The starting design was a 92-residue helical minibinder set against a DUF309 domain-containing protein from Heyndrickxia. Every structure and every change in binding described here came from computation, with nothing measured in a laboratory.

Target sequence: MVTKAFIQYLVHFHGDRDYFECHEILEDHWKQQDARNRDSIWIAFIQLAVSLYHYRRKNLIGGIRMMEKALQRFIHKKDQLLLLKIDVDDLISKINIVLDKMKTNQDYEPIQIKIDDQQLLDICKEECKKLGVTWGGKEDLSNDPIIHRHILRDRSTVENERFLSSVIKKMERDEGKFINN

Starting design: SEIERERRRIERILRRFARRNPGSPILRRLVREIIKLMRRLLRKAKTERQRRRIIRNFRRFVEDYFEENPGLTPPQYIIAFEDFIEFGFFLD

The predicted pose of the binder on its target:
Amino acid sequence: MVTKAFIQYLVHFHGDRDYFECHEILEDHWKQQDARNRDSIWIAFIQLAVSLYHYRRKNLIGGIRMMEKALQRFIHKKDQLLLLKIDVDDLISKINIVLDKMKTNQDYEPIQIKIDDQQLLDICKEECKKLGVTWGGKEDLSNDPIIHRHILRDRSTVENERFLSSVIKKMERDEGKFINN
Amino acid sequence: SEIERERRRIERILRRFARRNPGSPILRRLVREIIKLMRRLLRKAKTERQRRRIIRNFRRFVEDYFEENPGLTPPQYIIAFEDFIEFGFFLD
């Protein structure tokens, strides 16, 4: 039986492409089950989402490293992927394509995790409707202020200082994450 | 100790990077903030396992970006630091 947490992950992964939320959902689920299980399939799905988060922000170094880790874990856990109704060969193929795109500095494009179960797919699409998002919809990156500001041009000293200050404030809020694992 | 040796190595990489970017106050500030964070987390850690994890995560981050990729722009390094703060434990 596929859990509610994984359904919500798939909904955000394919609906609104909110990879940060994908990470939060499965991190919470993983910690509720067994936070000491560093061999969990949920870590691989977290790494997949985090890789795409990095890639979309043009952090290719982080994107590549996370995707490589996800790939190795998915390869070792094919039976669990089958139980989750995932087309394993398709997922691995798409991951290798994304890795090549990042390594050759090609622009981010979203991917779809192919689901091999019509009932699960129908559930996910219904959850997308409840959220007001479209399953597999195109992502509009043209107005993303972070990508537009940081990739296309160097910024003034004041803008960079403001950016760093906001990151430090976020750091102070999230500091416990580095200790409690 | 091994933790102290690794901490000094990580800081050496960062300070070298700062010296190679003398016209960039923002990169010097970023280096300072990374070092401060690492030292604070090591002080707050309760076990040797936690300290090793902190060191491993910072070593990978610092090596990957500041040693092996020294030509990024200031906002690219700030983005990398933000992403490291959000997701650092999954760099393992």

The binder's second helix ran along the target's helical stretch from N160 to I179, and its third helix met the target around N59, I61 and R65. Its fourth helix lay between that long stretch and the target's helices carrying H23 and H54, presenting a mixture of hydrophobic and acidic side chains. Each variant was built on the current lead, the best design up to that point, and compared with it.

The first variant combined I to V at position 85 with F to Y at position 89. Benchmarked against the starting design, it ranked about equally for predicted binding. The shorter V85 kept the target's M171 but no longer reached F178. Y89 also let go of F178, while its hydroxyl group allowed a hydrogen bond to the target's E27. Neither edit was kept.

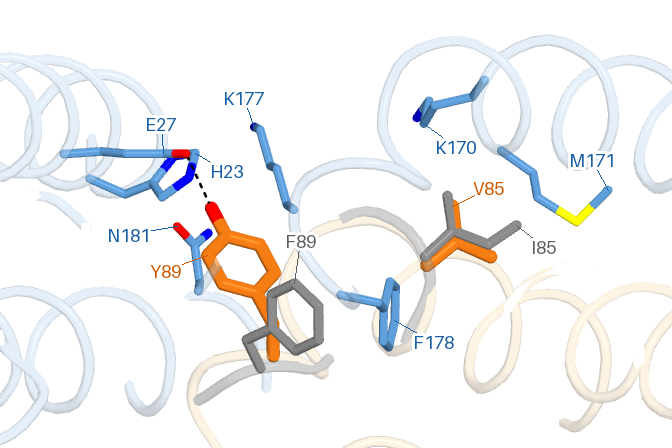
I to V at position 85 and F to Y at position 89 near the target's E27, M171 and F178, with old side chains gray, new ones orange and target residues blue. Each close-up shows one of several predicted models, with close polar atoms joined by dashes; the text counts only contacts that most of the models share.

Made alone, F to Y at position 89 probably left the binder holding the target about as tightly. Y89 again exchanged contact with the target's F178 for a hydrogen bond to E27, and its backbone bonded to the target's R38. The polar gains may simply have offset the lost aromatic contact, and the lead stayed unchanged.

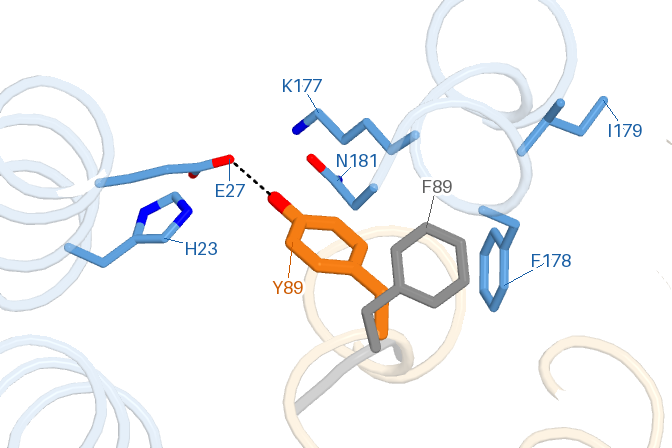
F to Y at position 89, with the target's E27, K177, F178 and N181.

With I to V at position 26, in the second helix, predicted affinity rose above that of the current lead. Valine touched the same target residues as isoleucine, N160, E161 and L164, so the contacts did not explain the gain. This variant became the lead.

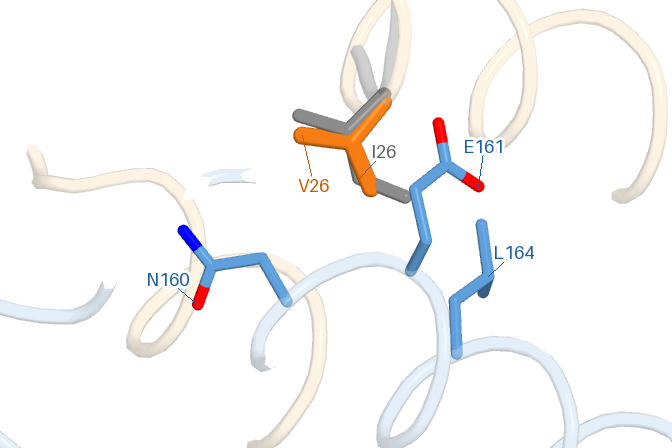
I to V at position 26, with the target's N160, E161 and L164.

Following L to Y at position 37, further along that helix, computed binding was essentially unaltered. Leucine had touched the target's M171 and F178, whereas tyrosine touched only M171. The binder's N57 and F84 picked up contact with F178, perhaps compensating. The edit was set aside.

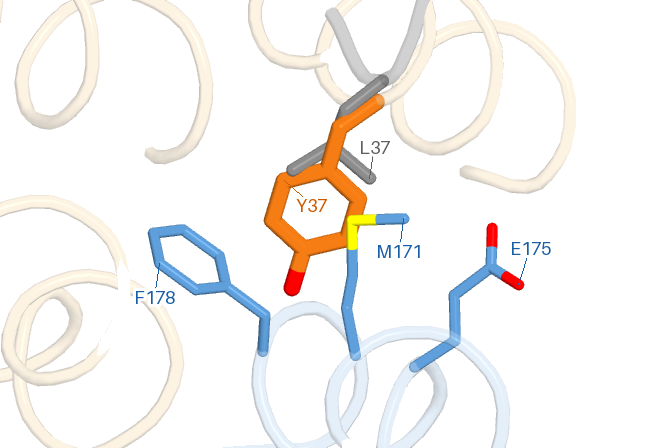
L to Y at position 37, with the target's M171, E175 and F178.

The variant with R to M at position 29 ranked below the current lead for predicted binding. Arginine had formed a salt bridge with the target's E161 and hydrogen bonds to S165 and the E161 backbone. Methionine retained only the contact with L164, suggesting that a long, greasy side chain could not stand in for arginine's charged tip.

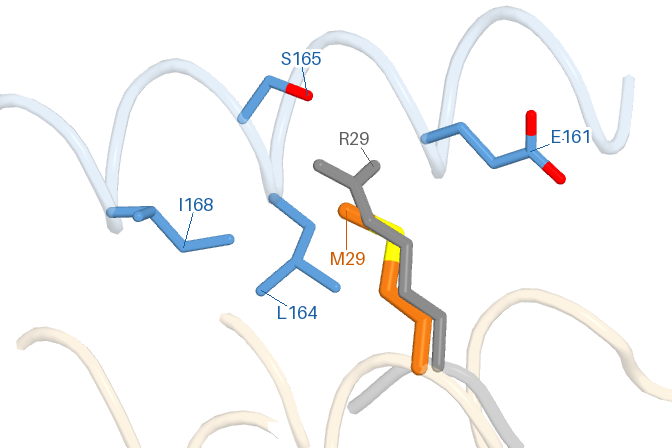
R to M at position 29, with the target's E161, L164 and S165.

Changing F to Y at position 87, in the fourth helix, probably loosened the binder's hold. Phenylalanine had sat in a pocket formed by the target's F20, H23, V50, Y53 and H54. Tyrosine lost F20 and gained no hydrogen bond. Burying a hydroxyl without a partner is usually costly, which may have been the trouble here.

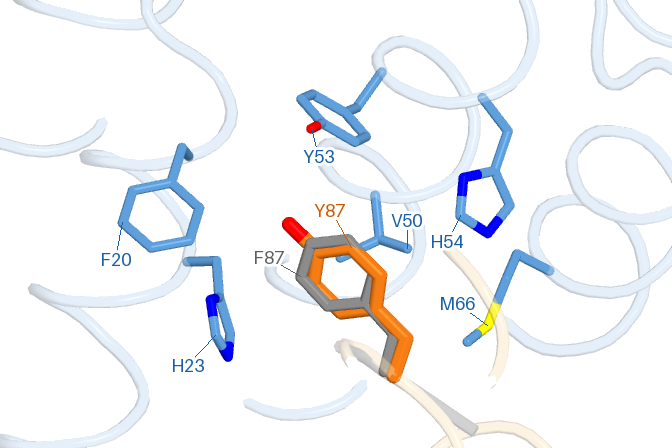
F to Y at position 87, with the target's F20, H23, V50, Y53 and H54.

For E to Q at position 82, modelled affinity sank below that of the current lead. Glutamate had formed salt bridges with the target's R57 and K170. Glutamine, similar in shape but neutral, kept a hydrogen bond to R57 and contact with V167, so the missing negative charge was the likely cause.

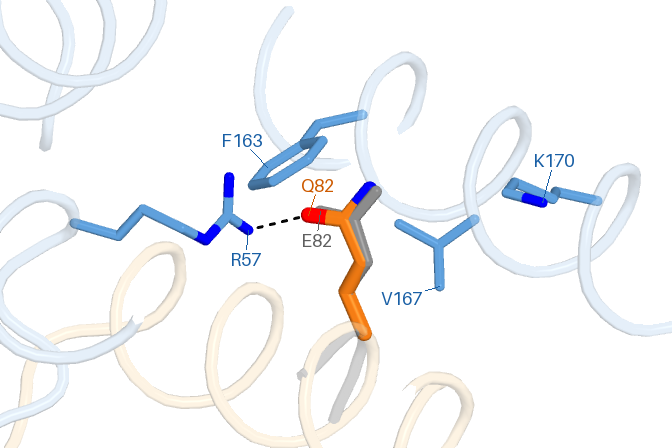
E to Q at position 82, with the target's R57, V167 and K170.

After Y to G at position 65 together with E to L at position 86, predicted binding was sharply reduced. Y65, in the third helix, had rested against the target's N59 and I61 and hydrogen-bonded to N59 and the G62 backbone; glycine merely grazed I61. L86 escaped an unfavorable approach to the target's D174 but gave up a salt bridge with K170. Either edit, or both, could have been responsible.

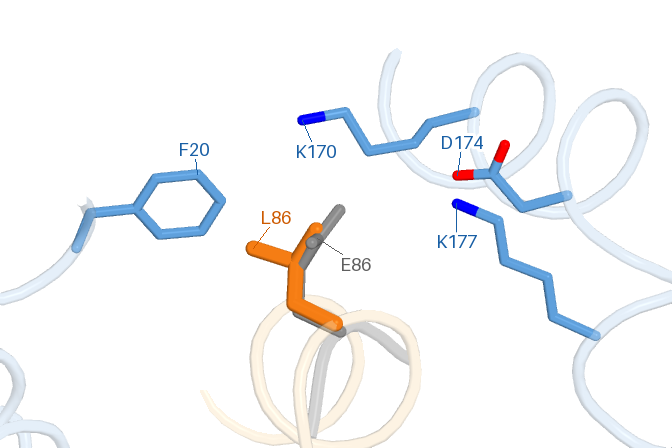
E to L at position 86, with the target's K170, D174 and K177.

The next variant paired P to F at position 75 with F to Y at position 89, and it ranked higher than the current lead for predicted binding. At the start of the fourth helix, proline had touched only the target's R155, while the phenylalanine ring also reached F163. Y89 traded the target's F178 for contacts with E27, R38, K177 and N181. Since Y89 alone had been neutral in an earlier design, the new ring at 75 was a plausible source of the gain, though it was not tested alone. Both edits were carried forward.

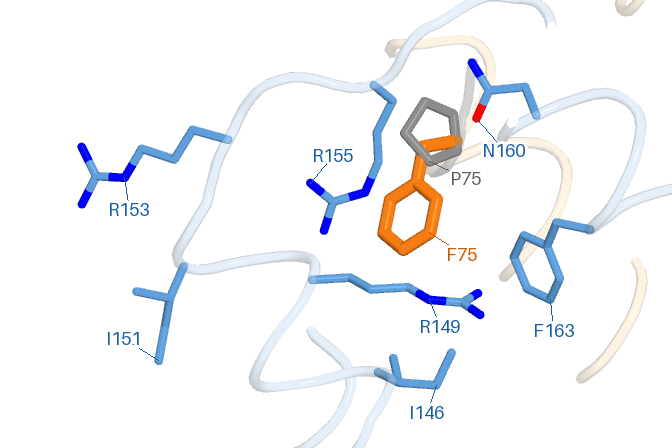
P to F at position 75, with the target's I151, R155 and F163.

Together, E to A at position 82 and L to E at position 91 probably left the binder gripping the target far less tightly. Alanine gave up the salt bridges to the target's R57 and K170, along with contact with F163. E91 gained a salt bridge with the target's R65 but placed a charge beside the nonpolar M66. The result agreed with the earlier cost of neutralizing position 82, although each edit's share was unknown.

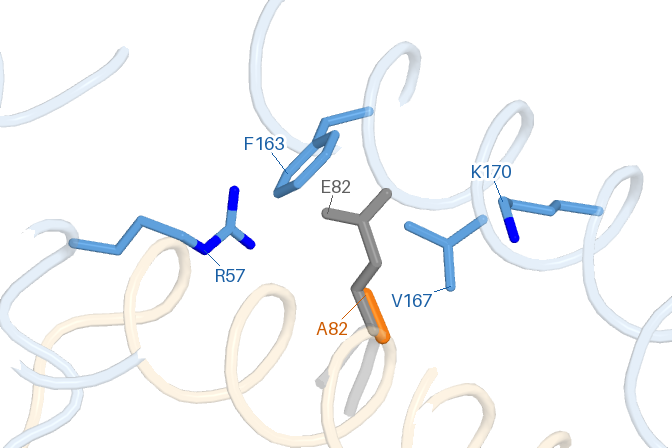
E to A at position 82, with the target's R57, F163, V167 and K170.

With R to E at position 40, in the second helix, expected affinity fell short of the current lead's. Arginine had paired with the target's E175, and glutamate put a negative charge next to that same acid. Turning attraction into repulsion was the simplest explanation.

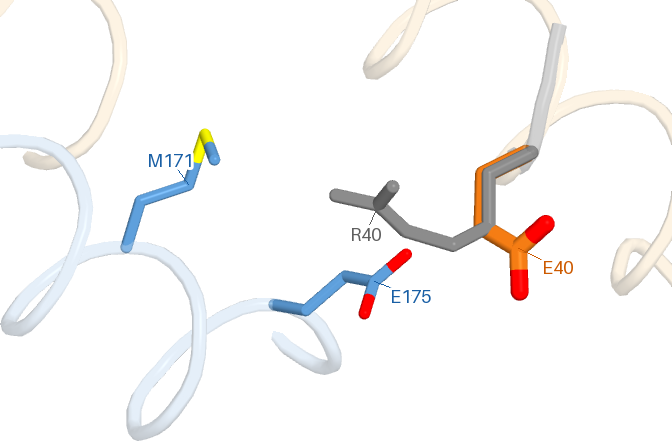
R to E at position 40, with the target's M171 and E175.

Following F to E at position 75 and I to V at position 85, computed binding was greatly reduced. E75 still touched the target's R155 and F163 and even formed a salt bridge with R155, while V85 kept the target's M171. The contacts alone did not explain the drop. A carboxylate may have been a poor neighbor for the F163 ring, but a contribution from V85 could not be excluded.

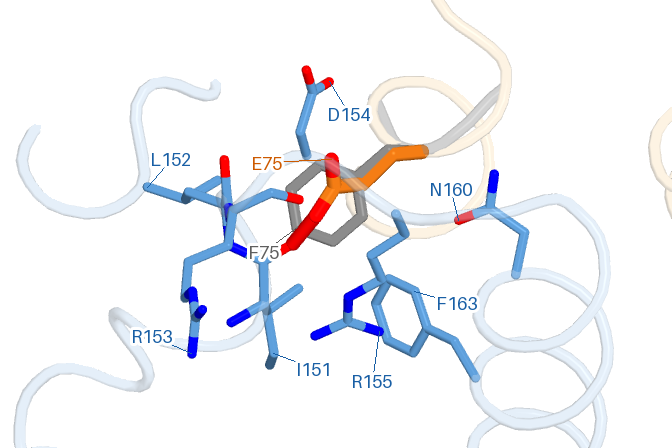
F to E at position 75, with the target's I151, R155 and F163.

Set against the current lead, the variant with F to Q at position 75 ranked lower for predicted binding. Glutamine hydrogen-bonded to the target's backbone at I151 and R153 but lost F163, and the binder's Y89 also shed several contacts. Taken with the glutamate variant, this suggested that position 75 was better served by a large nonpolar face than by added polar bonds.

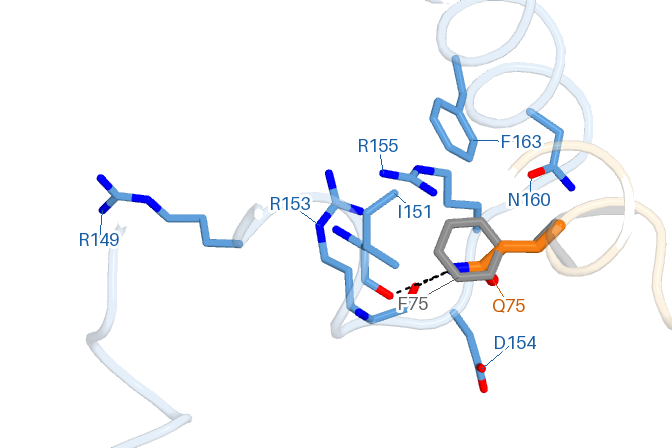
F to Q at position 75, with the target's I151, R153, R155 and F163.

Changing L to Q at position 41 probably left binding about as tight as before. Leucine had touched the target's E175, F178 and I179, and glutamine kept only F178. The salt bridge from the binder's R40 to E175 also disappeared. The contacts did not reveal why these losses were tolerated, and the lead retained leucine.

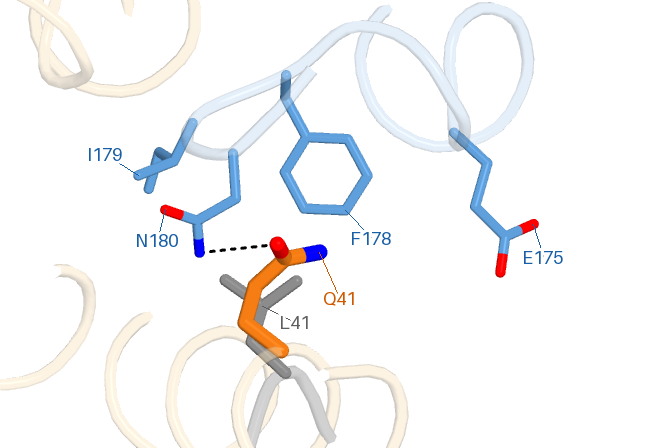
L to Q at position 41, with the target's E175, F178 and I179.

When L to Y at position 37 was tried on this later lead, predicted affinity rose. Here leucine had touched the target's M171 and E175, and tyrosine touched M171 and F178. In its earlier, neutral appearance tyrosine had not reached F178, so that aromatic contact may have made the difference. An edit's value evidently could depend on the rest of the design. This variant became the lead.

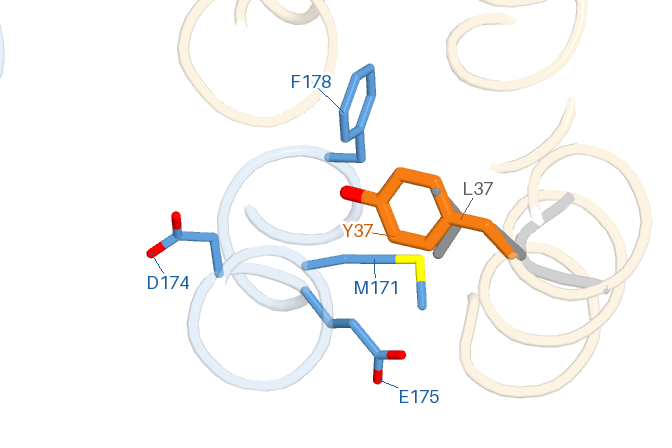
L to Y at position 37, with the target's M171, E175 and F178.

After D to N at position 83, modelled binding was much weaker. Aspartate had formed a salt bridge with the target's R57 and a hydrogen bond to N59, whereas asparagine only touched H54. The neighboring binder residue E82 lost its own bridge to R57 too, so removing a single charge appeared to undo a wider polar network.

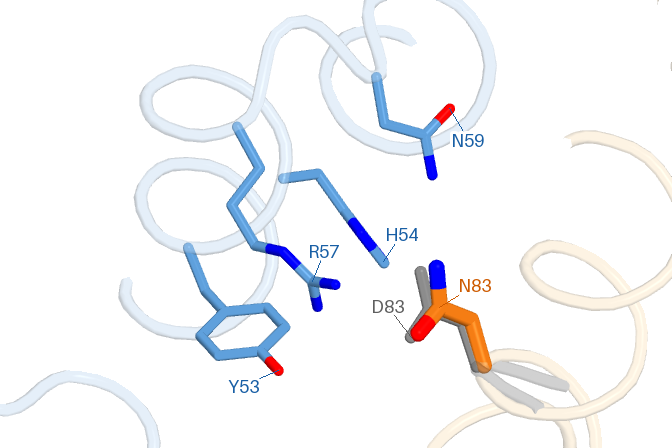
D to N at position 83, with the target's H54, R57 and N59.

Repeated on the current lead, F to Y at position 87 ranked far lower for predicted binding. Tyrosine once more stayed among the target's H23, V50, Y53 and H54 while losing F20. The same pattern in two different designs strengthened the inference that this pocket did not suit a hydroxyl.

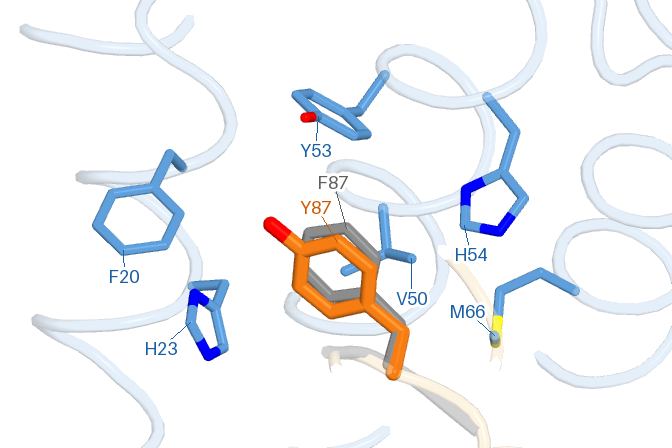
F to Y at position 87, with the target's F20, H23, V50, Y53 and H54.

The edit I to A at position 78 probably left the binder holding on far more weakly. Isoleucine had spanned the target's N160, F163 and L164, but alanine reached only F163. Nearby, the binder's V26 lost the target's L164, and the binder's R29 lost its bond to the E161 backbone. The bulk of I78 seemed to support the fit of both the second and fourth helices.

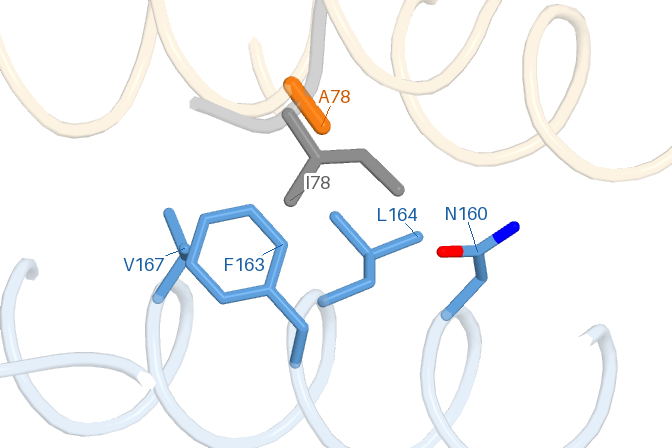
I to A at position 78, with the target's N160, F163 and L164.

The best design overall carried I to V at position 26, L to Y at position 37, P to F at position 75 and F to Y at position 89. Its predicted binding was far better than that of the start, and its interface was modelled with confidence.

Final design: SEIERERRRIERILRRFARRNPGSPVLRRLVREIIKYMRRLLRKAKTERQRRRIIRNFRRFVEDYFEENPGLTPFQYIIAFEDFIEFGYFLD

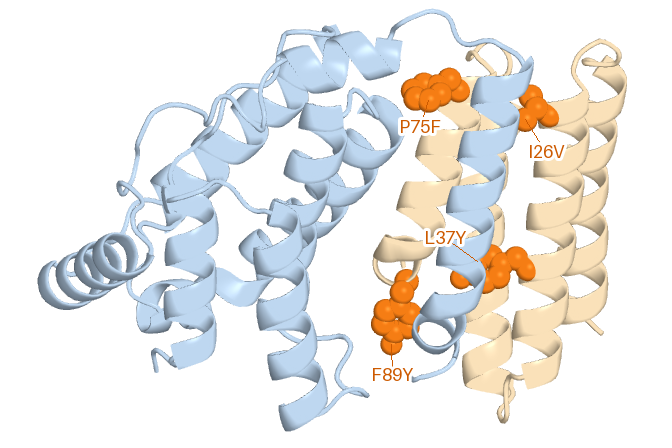
The whole final complex, with the target pale blue, the binder pale orange and the side chains that differ from the start as orange spheres.

Against this target, the predictions favored a fourth helix combining nonpolar anchors with well-placed acids. The anchors were the binder's F87 in the pocket beside F20, a bulky I78 against F163 and L164, and F75 between R155 and F163. The acids, E82 and D83, faced the target's R57, with E82 also reaching K170. On the second helix, the predictions favored arginines at 29 and 40 opposite the target's E161 and E175, valine at 26, and tyrosine at 37 where it could reach F178.

Positions 41 and 89 appeared more tolerant, as did 85 in one pairing, while Y65 and E86 were only tested together and seemed safest retained. The predictions argued against a hydroxyl at 87, a small residue at 78, polar residues at 75, neutral replacements at 29, 82 or 83, and an acid at 40. A new hydrogen bond or salt bridge was not, by itself, a reliable sign of tighter predicted binding.